Mutating a minibinder against elongation factor 1-beta

The target was elongation factor 1-beta from Nitrososphaerota, or possibly one domain of it, and the binder was a helical miniprotein of 79 residues.

Target sequence: MARLVARIRIMPADAESNLDSVVNSIKSSLPEGMEMKGHAMEPIAFGLKAIVGDFLLEDAEGQMDKLEESIKNVEGVGEIEVMNISRQSVKMK

Starting binder sequence: SRKRRLHRLYMEMYRPVKRYVSQSEFQELLEKYGEKGDFDRFFERVVRLIYRSKYYDENAEELIEELRELVEEMKELLQ

Folding the sequences together gives this model.
């Protein structure tokens, strides 16, 4: 039942990409049990921007690889970098 | 367009070095030096991070030479 939150930086494949459309495509591509909790556009350099998203997934073998592959295969996604992985907080009963 | 070429050069520079240098480090150096026209110092500082990386290996020298060429291309584009 443990959950992870992965923060992933997503570089668009093209400078002219509509980043909102890329975000929507990513949300639609996620496997069952995974979701994008939130995202932001971050400036990189020279007016270029990247998407930084927080993704919820199960803490289970192969789940991170599955997530990364799903995002990488979206049209409009160029490169990705996992910035951080943390456990989702669990309150005691 | 100029923005498209800048994007391509950014990706081409970062992709080969990302094993040795985080994107945050690379971006910070580019903002601090490259965007201000000091590409020699930008290049020098990236190479320093590569040499100090625990993942440094013999393949890094070829990547450094490729990086040098891309930095020169970016300098020309921003002229």
């Amino acid at each position: 039942m443990a959950r992870l939150v992965a923060r992933i930086r997503i570089m668009p494949a093209d400078a002219e990409s509509n980043l909102d459309s890329v975000v929507n495509s990513i949300k639609s591509s996620l496997p069952e049990g995974m979701e994008m909790k939130g995202h932001a556009m971050e400036p990189i350099a020279f007016g270029l921007k990247a998407i930084v998203g927080d993704f919820l997934l199960e803490d289970a073998e192969g789940q991170m690889d599955k997530l990364e592959e799903s995002i990488k295969n979206v049209e409009g996604v160029g490169e990705i970098e996992v910035m951080n992985i943390s456990r989702q907080s669990v309150k005691m009963k | 367009s100029r923005k498209r070429r800048l994007h391509r050069l950014y990706m081409e520079m970062y992709r080969p070095v990302k094993r040795y240098v985080s994107q945050s480090e690379f971006q910070e150096l580019l903002e601090k030096y490259g965007e201000k026209g000091d590409f020699d110092r930008f290049f020098e500082r990236v190479v320093r991070l590569i040499y100090r990386s625990k993942y440094y290996d013999e393949n890094a020298e070829e990547l450094i030479e490729e990086l040098r060429e891309l930095v020169e291309e970016m300098k020309e584009l921003l002229q």

The site combined strands and loops. The target's M11, I44, A45, F46 and L48 offered nonpolar surface, R9, E79 and E81 supplied charges on the strands, and an acidic loop carried D14 and E16. All structures and outcomes here came from computational predictions of the interface, and none was measured. Each step mutated the baseline, meaning the best design up to that point.

1. The first step combined E35→D and M74→R. Binder E35 had rested against target A45 and F46 and hydrogen-bonded to the F46 backbone, while binder M74 also touched F46. With these mutations, the modelled complex seemed more loosely bound. No reliable pose emerged, so the new contacts were unknown. Aspartate may have been too short to reach the backbone, or arginine too polar to replace methionine.

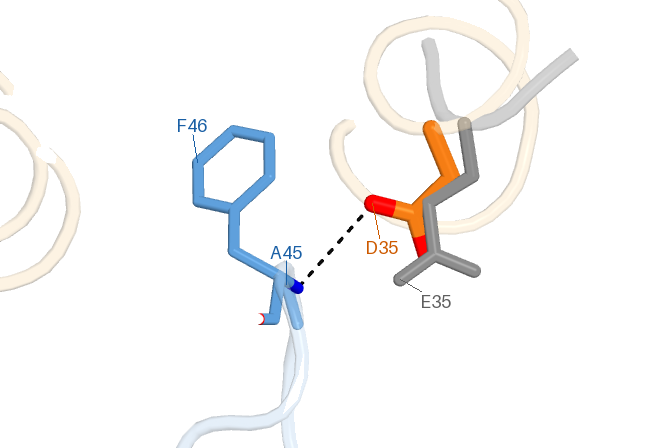
Binder E35→D near target A45 and F46, with the old side chain gray, the new one orange and target residues blue. Each close-up shows one of several predicted models, with close polar atoms joined by dashes; the text follows the consensus of the predictions, so the two can differ.

2. The same binder positions, both in contact with target F46, next received E35→F and M74→W. When these were applied, binding was predicted to weaken. The binder could not be placed with confidence. Aromatic rings can pair well with phenylalanine, but these may have crowded the site, and a phenylalanine side chain cannot hydrogen-bond as glutamate does.

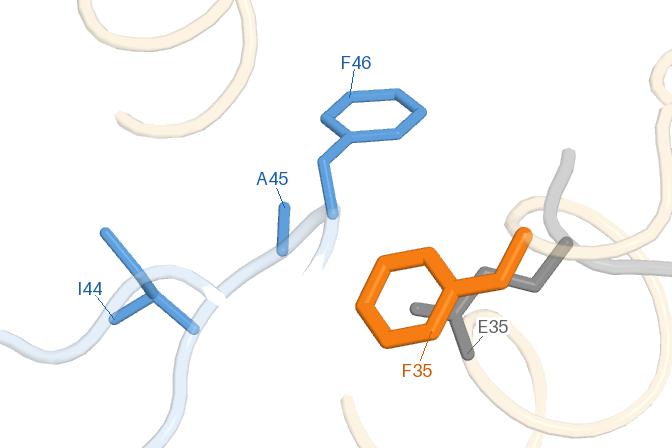
Binder E35→F with target I44, A45 and F46.

3. L6→E and R15→M altered the first helix, where L6 had touched target F46 and R15 had formed a salt bridge with target E79. Against the baseline, the prediction came out worse, and the pose was uncertain. Placing a charge beside a nonpolar ring could have been costly, as could removing the salt bridge.

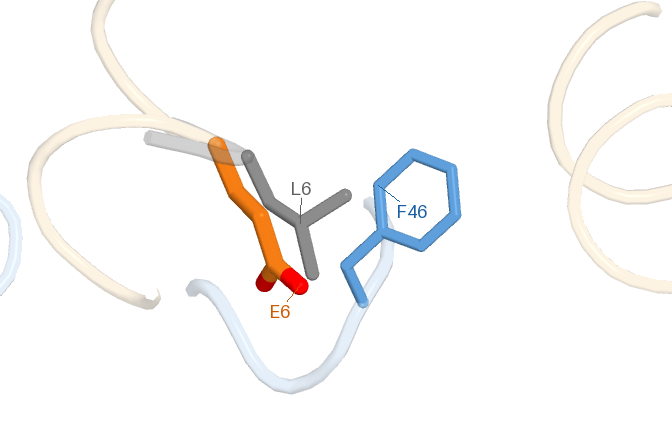
Binder L6→E beside target F46.

4. This step paired Q27→E with E66→R. Binder Q27 had lain against target I44 and hydrogen-bonded to the backbone of P43 and I44, whereas E66 had no lasting contact. The computed outcome was about flat for binding, and the baseline stayed. E27 still touched I44 but exchanged the backbone bonds for a salt bridge with target R9, plausibly an even trade. R66 remained unengaged.

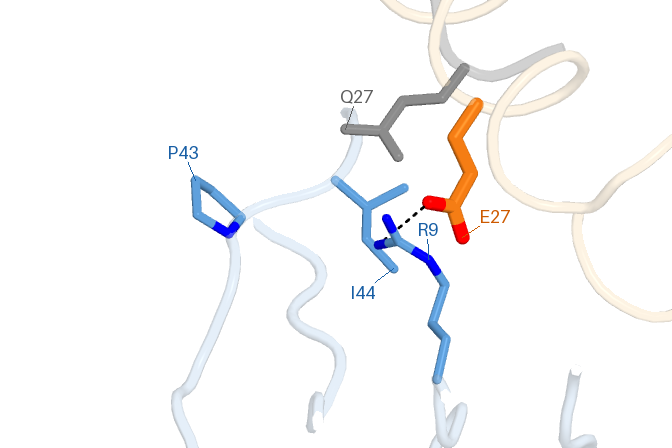
Binder Q27→E with target R9, P43 and I44.

5. M11→L, S22→H, Q27→F and M74→Y came together. Binder M11 had touched the target's own M11, G78 and E79, while S22 grazed target E81, Q27 bonded to the backbone at P43 and I44, and M74 met F46. With this set, the predicted complex seemed looser and had no dependable geometry. Branched or bulky replacements may have fitted less easily than flexible chains, but no single mutation could be blamed.

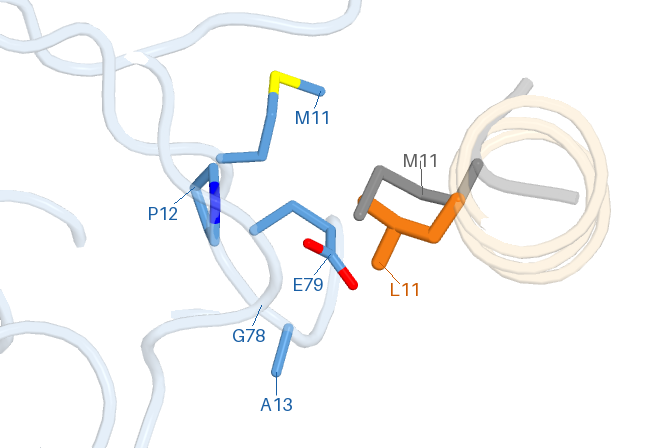
Binder M11→L among target M11, P12, A13, G78 and E79.

6. R4→V replaced an arginine salt-bridged to target D14, and L6→E replaced the leucine against target F46. Once both were applied, the association was expected to weaken. No trustworthy pose was found. L6→E had now appeared in two losing variants, which suggested a poor match between carboxylate and ring, although each variant also removed a salt bridge.

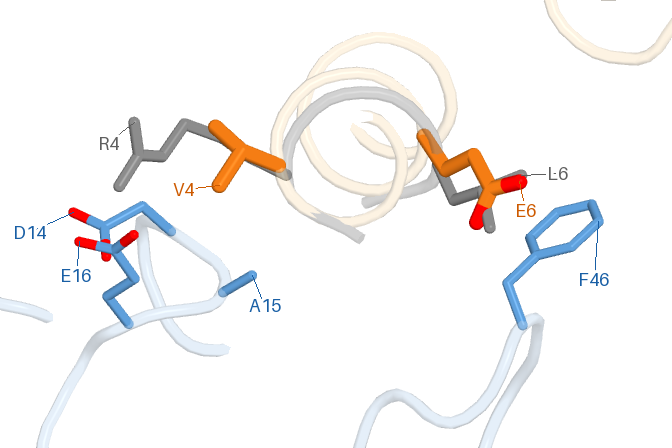
Binder R4→V and L6→E with target D14, A15, E16 and F46.

7. M11→G and M74→L changed two binder methionines, the first lying against target M11, G78 and E79, the second against F46. The variant was predicted to be worse than the baseline, and its placement was unresolved. Glycine removes the side chain and tends to destabilize helices, which made it a reasonable suspect, though the leucine could have contributed.

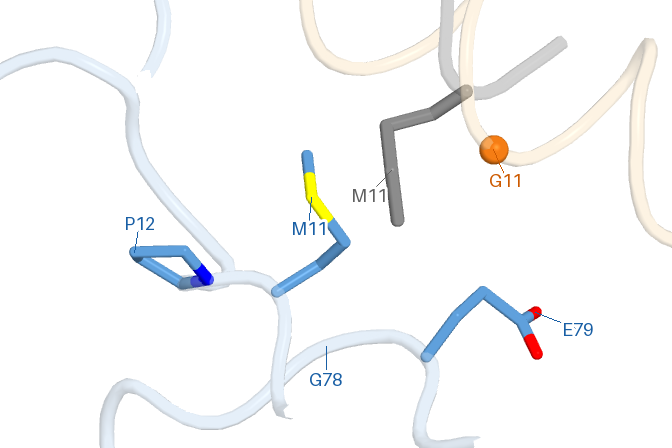
Binder M11→G with target M11, P12, G78 and E79.

8. The mutations here were R4→M, M11→W, R15→P and L30→A. The two arginines had paired with target D14 and E79 respectively, binder M11 had met the patch around target G78, and L30 had touched target A45 and F46. The computed outcome was negative for binding, with no settled pose. Proline lacks the backbone NH that a helix uses and may have distorted the first helix, compounding the loss of both charges.

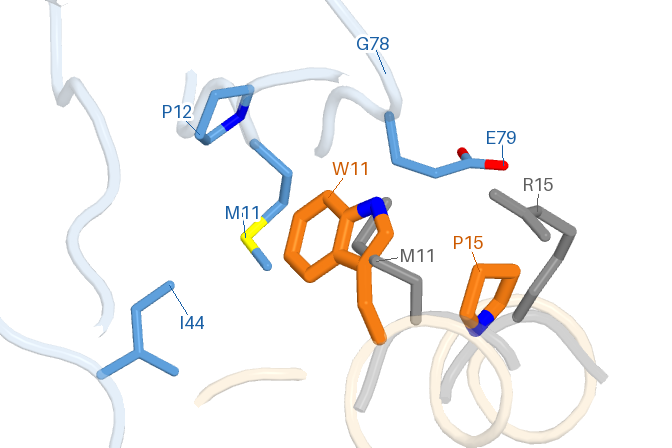
Binder M11→W and R15→P, laid onto the earlier design's pose, with target M11, P12, I44, G78 and E79.

9. Next came Y10→L, Y14→E, Q27→D and E35→Q. Binder Y10 had leaned on target M11 and I44, Y14 had brushed E81, and Q27 and E35 had hydrogen-bonded to the target backbone. With these changes, the modelled complex seemed less tightly held, and its contacts could not be assigned. Possible causes included the lost ring at position 10 and repulsion between binder E14 and target E81.

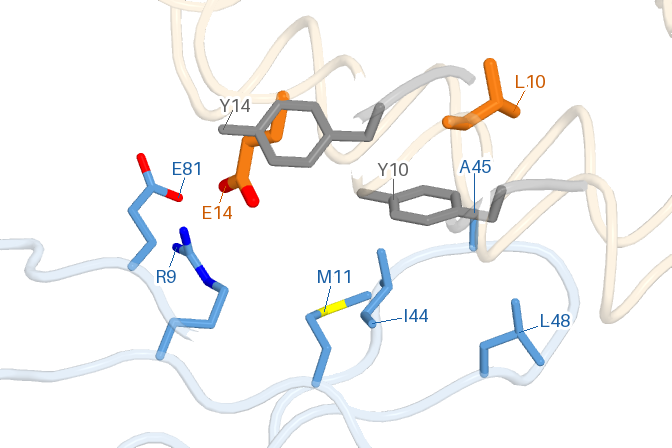
Binder Y10→L and Y14→E, laid onto the earlier design's pose, with target R9, M11, I44, A45, L48 and E81.

10. Q23→M and G34→A altered the second helix. Q23 had touched and hydrogen-bonded to target R9, while G34 had no regular partner. When the pair was applied, binding was predicted to strengthen, and it became the baseline. M23 lay across target R9, M11, E79, I80 and E81, and its backbone hydrogen-bonded to E81. A34 just reached target F46. Binder S24 also gained a backbone hydrogen bond to E81, and E31 met target A45. Methionine probably suited the nonpolar portions of this charged patch, while alanine may have steadied the helix.

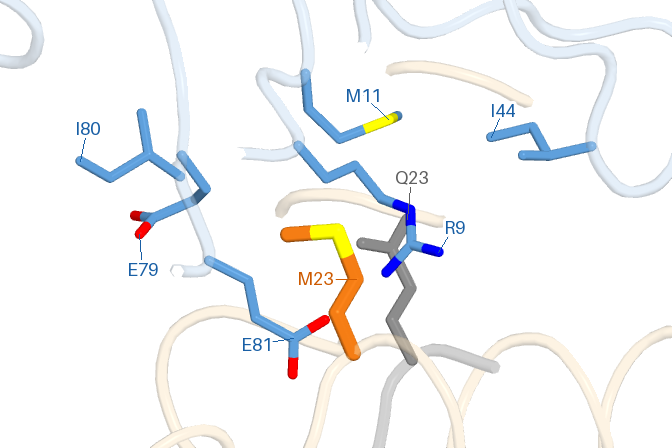
Binder Q23→M with target R9, M11, I44, E79, I80 and E81.

11. Y10→F removed a hydroxyl from the ring touching target M11, I44 and L48, and E35→Q neutralized the residue that touched A45 and bonded to the F46 backbone. Relative to the baseline, the prediction was far worse, without a credible pose. A carboxylate generally accepts hydrogen bonds more strongly than an amide, so the change at E35 offered one explanation, consistent with its earlier replacements. This step alone could not separate the two mutations.

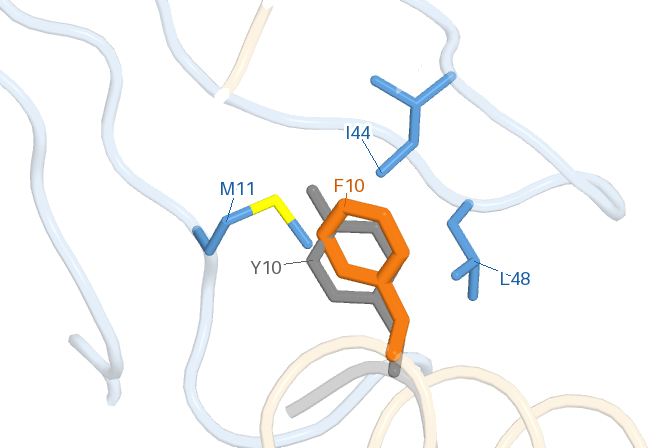
Binder Y10→F with target M11, I44 and L48.

12. This step introduced R4→H, M11→R, M23→W and S24→N. Binder R4 had engaged target D14 and E16, the two methionines had covered the surface around target M11 and E79, and S24 had hydrogen-bonded to R9 and E81. The computed effect on binding was strongly negative, and no clear arrangement emerged. Tryptophan may have been too large for its space, and arginine may have buried a charge.

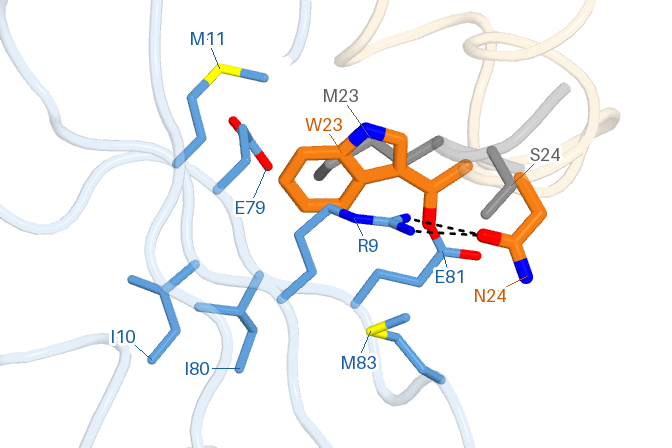
Binder M23→W and S24→N with target R9, I10, M11, E79, I80, E81 and M83.

13. S24→Q and E31→K followed. Binder S24 had hydrogen-bonded to target R9 and E81, and E31 had touched A45. With both mutations, the modelled complex seemed more tightly bound, and they were carried forward. Q24 kept only the bond from its backbone to E81, while K31 lay against target I44. Binder H7 gained a hydrogen bond to the target D14 backbone, and Y10 lost contact with I44 and L48. These mixed changes did not clearly explain the gain.

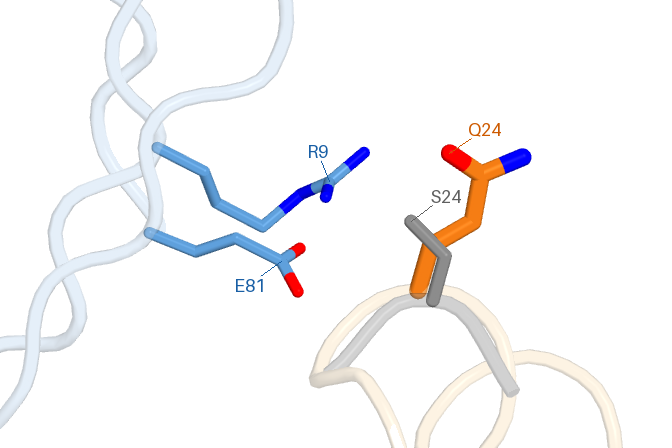
Binder S24→Q with target R9 and E81.

14. K3→F, R4→D, Q27→E and L78→Y were made together. Binder K3 had contacted target G47 and L48, R4 had formed a salt bridge with E16, Q27 had touched I44, and L78 had touched F46. When these were applied, binding was expected to weaken greatly. The pose was too uncertain to interpret. Aspartate facing the target's acidic loop could have been repelled, and either new ring might have caused crowding.

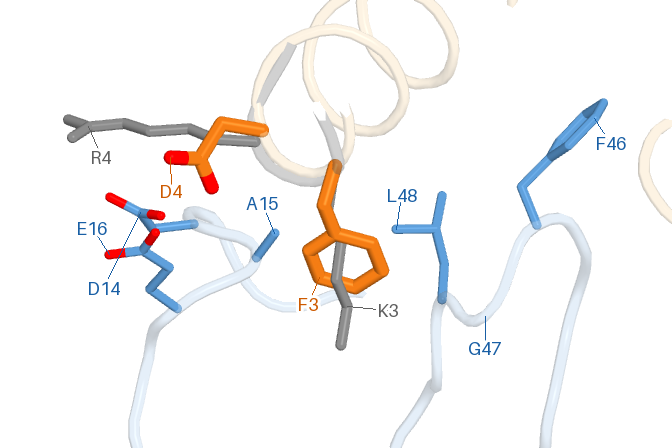
Binder K3→F and R4→D with target D14, A15, E16, F46, G47 and L48.

15. K3→L was tried alone, replacing a lysine that lay along target G47 and L48 and hydrogen-bonded to the G47 backbone. The prediction was better than for the baseline, and the leucine was kept. L3 gave up the hydrogen bond but touched target A15 as well as G47 and L48, suggesting that nonpolar contact mattered more here. Elsewhere, binder Y10, R15 and A34 settled against target L48, E79 and F46 respectively, while M74 lost contact with F46.

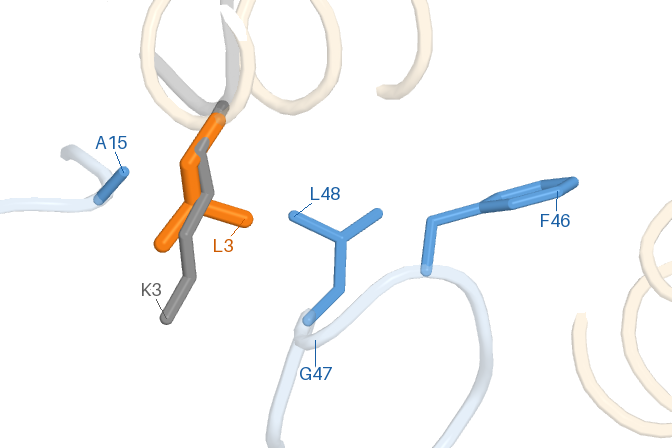
Binder K3→L with target A15, F46, G47 and L48.

16. H7→Y was paired with M23→P. Binder H7 had touched target M11 through A15 and L48, hydrogen-bonding to the P12 backbone, and M23 had spanned target R9, M11 and E79 through E81. The computed outcome was sharply negative for binding. Y7 touched only target M11, and P23 had no persistent contact. Binder L3, Y10 and R15 also lost contacts, although Y10 and L30 picked up target I44 and A45. Tyrosine probably did not fit the histidine's niche, and proline could supply neither methionine's reach nor a backbone NH.

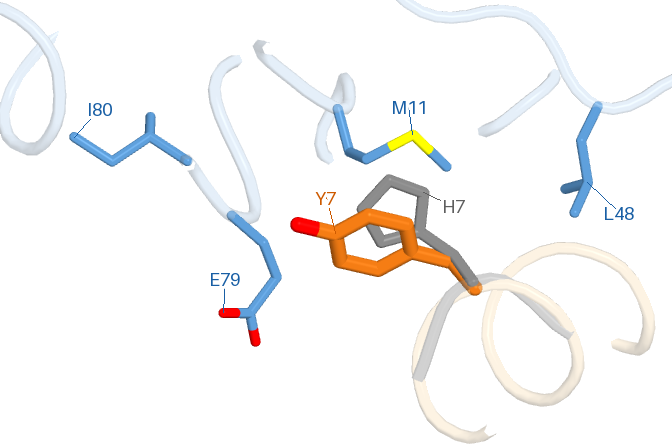
Binder H7→Y, with the old binder laid onto the new pose, beside target M11, L48, E79 and I80.

17. This step combined R4→K, Y10→F, Q24→S and Q27→I. Binder R4 had skimmed target A15 and E16, Y10 had touched M11 and L48, Q24 had bonded through its backbone to E81, and Q27 had bonded to R9 and touched I44. With these mutations, the predicted complex seemed tighter, and it became the baseline. K4 and F10 kept their predecessors' contacts, S24 recovered its hydrogen bonds to target R9 and E81, and I27 rested against R9 and I44. Binder Y14 and M74 gained contact with target E79 and F46, while H7 and R15 eased away from A13 and E79. The restored serine bonds and nonpolar isoleucine may both have helped. The presence of F10 here also pointed to E35→Q as the likelier problem in step 11.

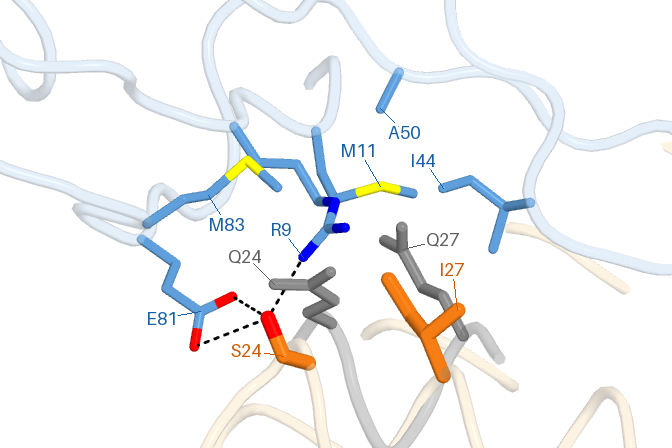
Binder Q27→I and Q24→S with target R9, M11, I44, A50, E81 and M83.

18. Y56→K changed a binder loop and A60→I the fourth helix, at positions with no sustained target contact. When they were applied, binding was predicted to remain about the same, and the baseline was retained. Neither new residue engaged the target, which probably explained the lack of effect.

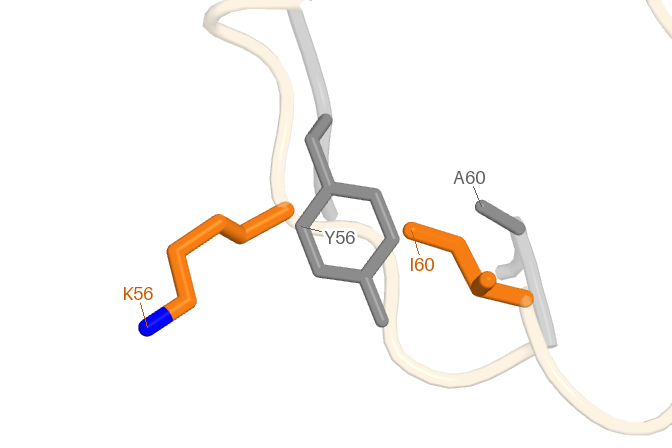
Binder Y56→K and A60→I, with no target residue close enough to draw.

The best design overall came from step 17. It carried K3→L, R4→K, Y10→F, Q23→M, Q27→I, E31→K and G34→A, with position 24 back at serine. It was predicted to bind far better than the starting design, and its interface was modelled with confidence.

Final binder sequence: SRLKRLHRLFMEMYRPVKRYVSMSEFIELLKKYAEKGDFDRFFERVVRLIYRSKYYDENAEELIEELRELVEEMKELLQ

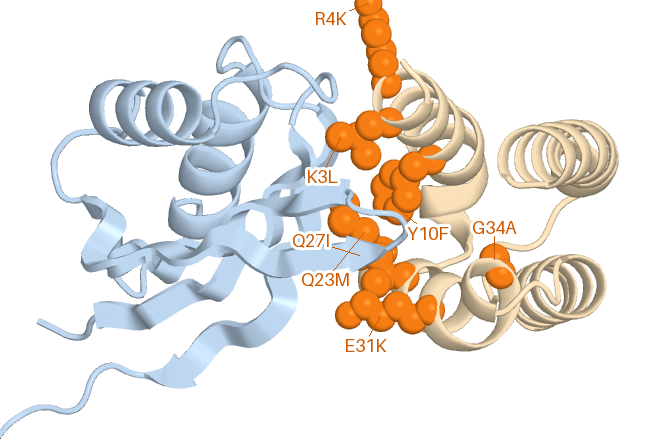
The whole final complex, with the target pale blue, the binder pale orange and side chains that differ from the start as orange spheres.

Taken together, the predictions favored nonpolar side chains of moderate size alongside well-placed polar contacts. On the binder's first helix, this meant leucine at 3 against target G47 and L48, histidine at 7 bonding to the P12 backbone, an aromatic ring at 10 against target M11 and L48, and methionine at 11 beside G78. Positive residues at binder positions 15 and 18 paired with target E79.

On the second helix, they favored methionine at 23 across the target's strands, serine at 24 bonding to R9 and E81 (though glutamine was accommodated), isoleucine at 27 and lysine at 31 against I44, and glutamate at 35 at the F46 backbone. Binder M74 and L78 gave F46 further nonpolar cover.

The predictions disfavored variants that replaced binder H7, M11 or E35, put proline or glycine into the contacting helices, introduced acidic residues at 4 or 6, or placed large rings at 23 or around target F46. Only K3→L was tested alone, so the other preferences remained inferences from combined mutations and modelled contacts.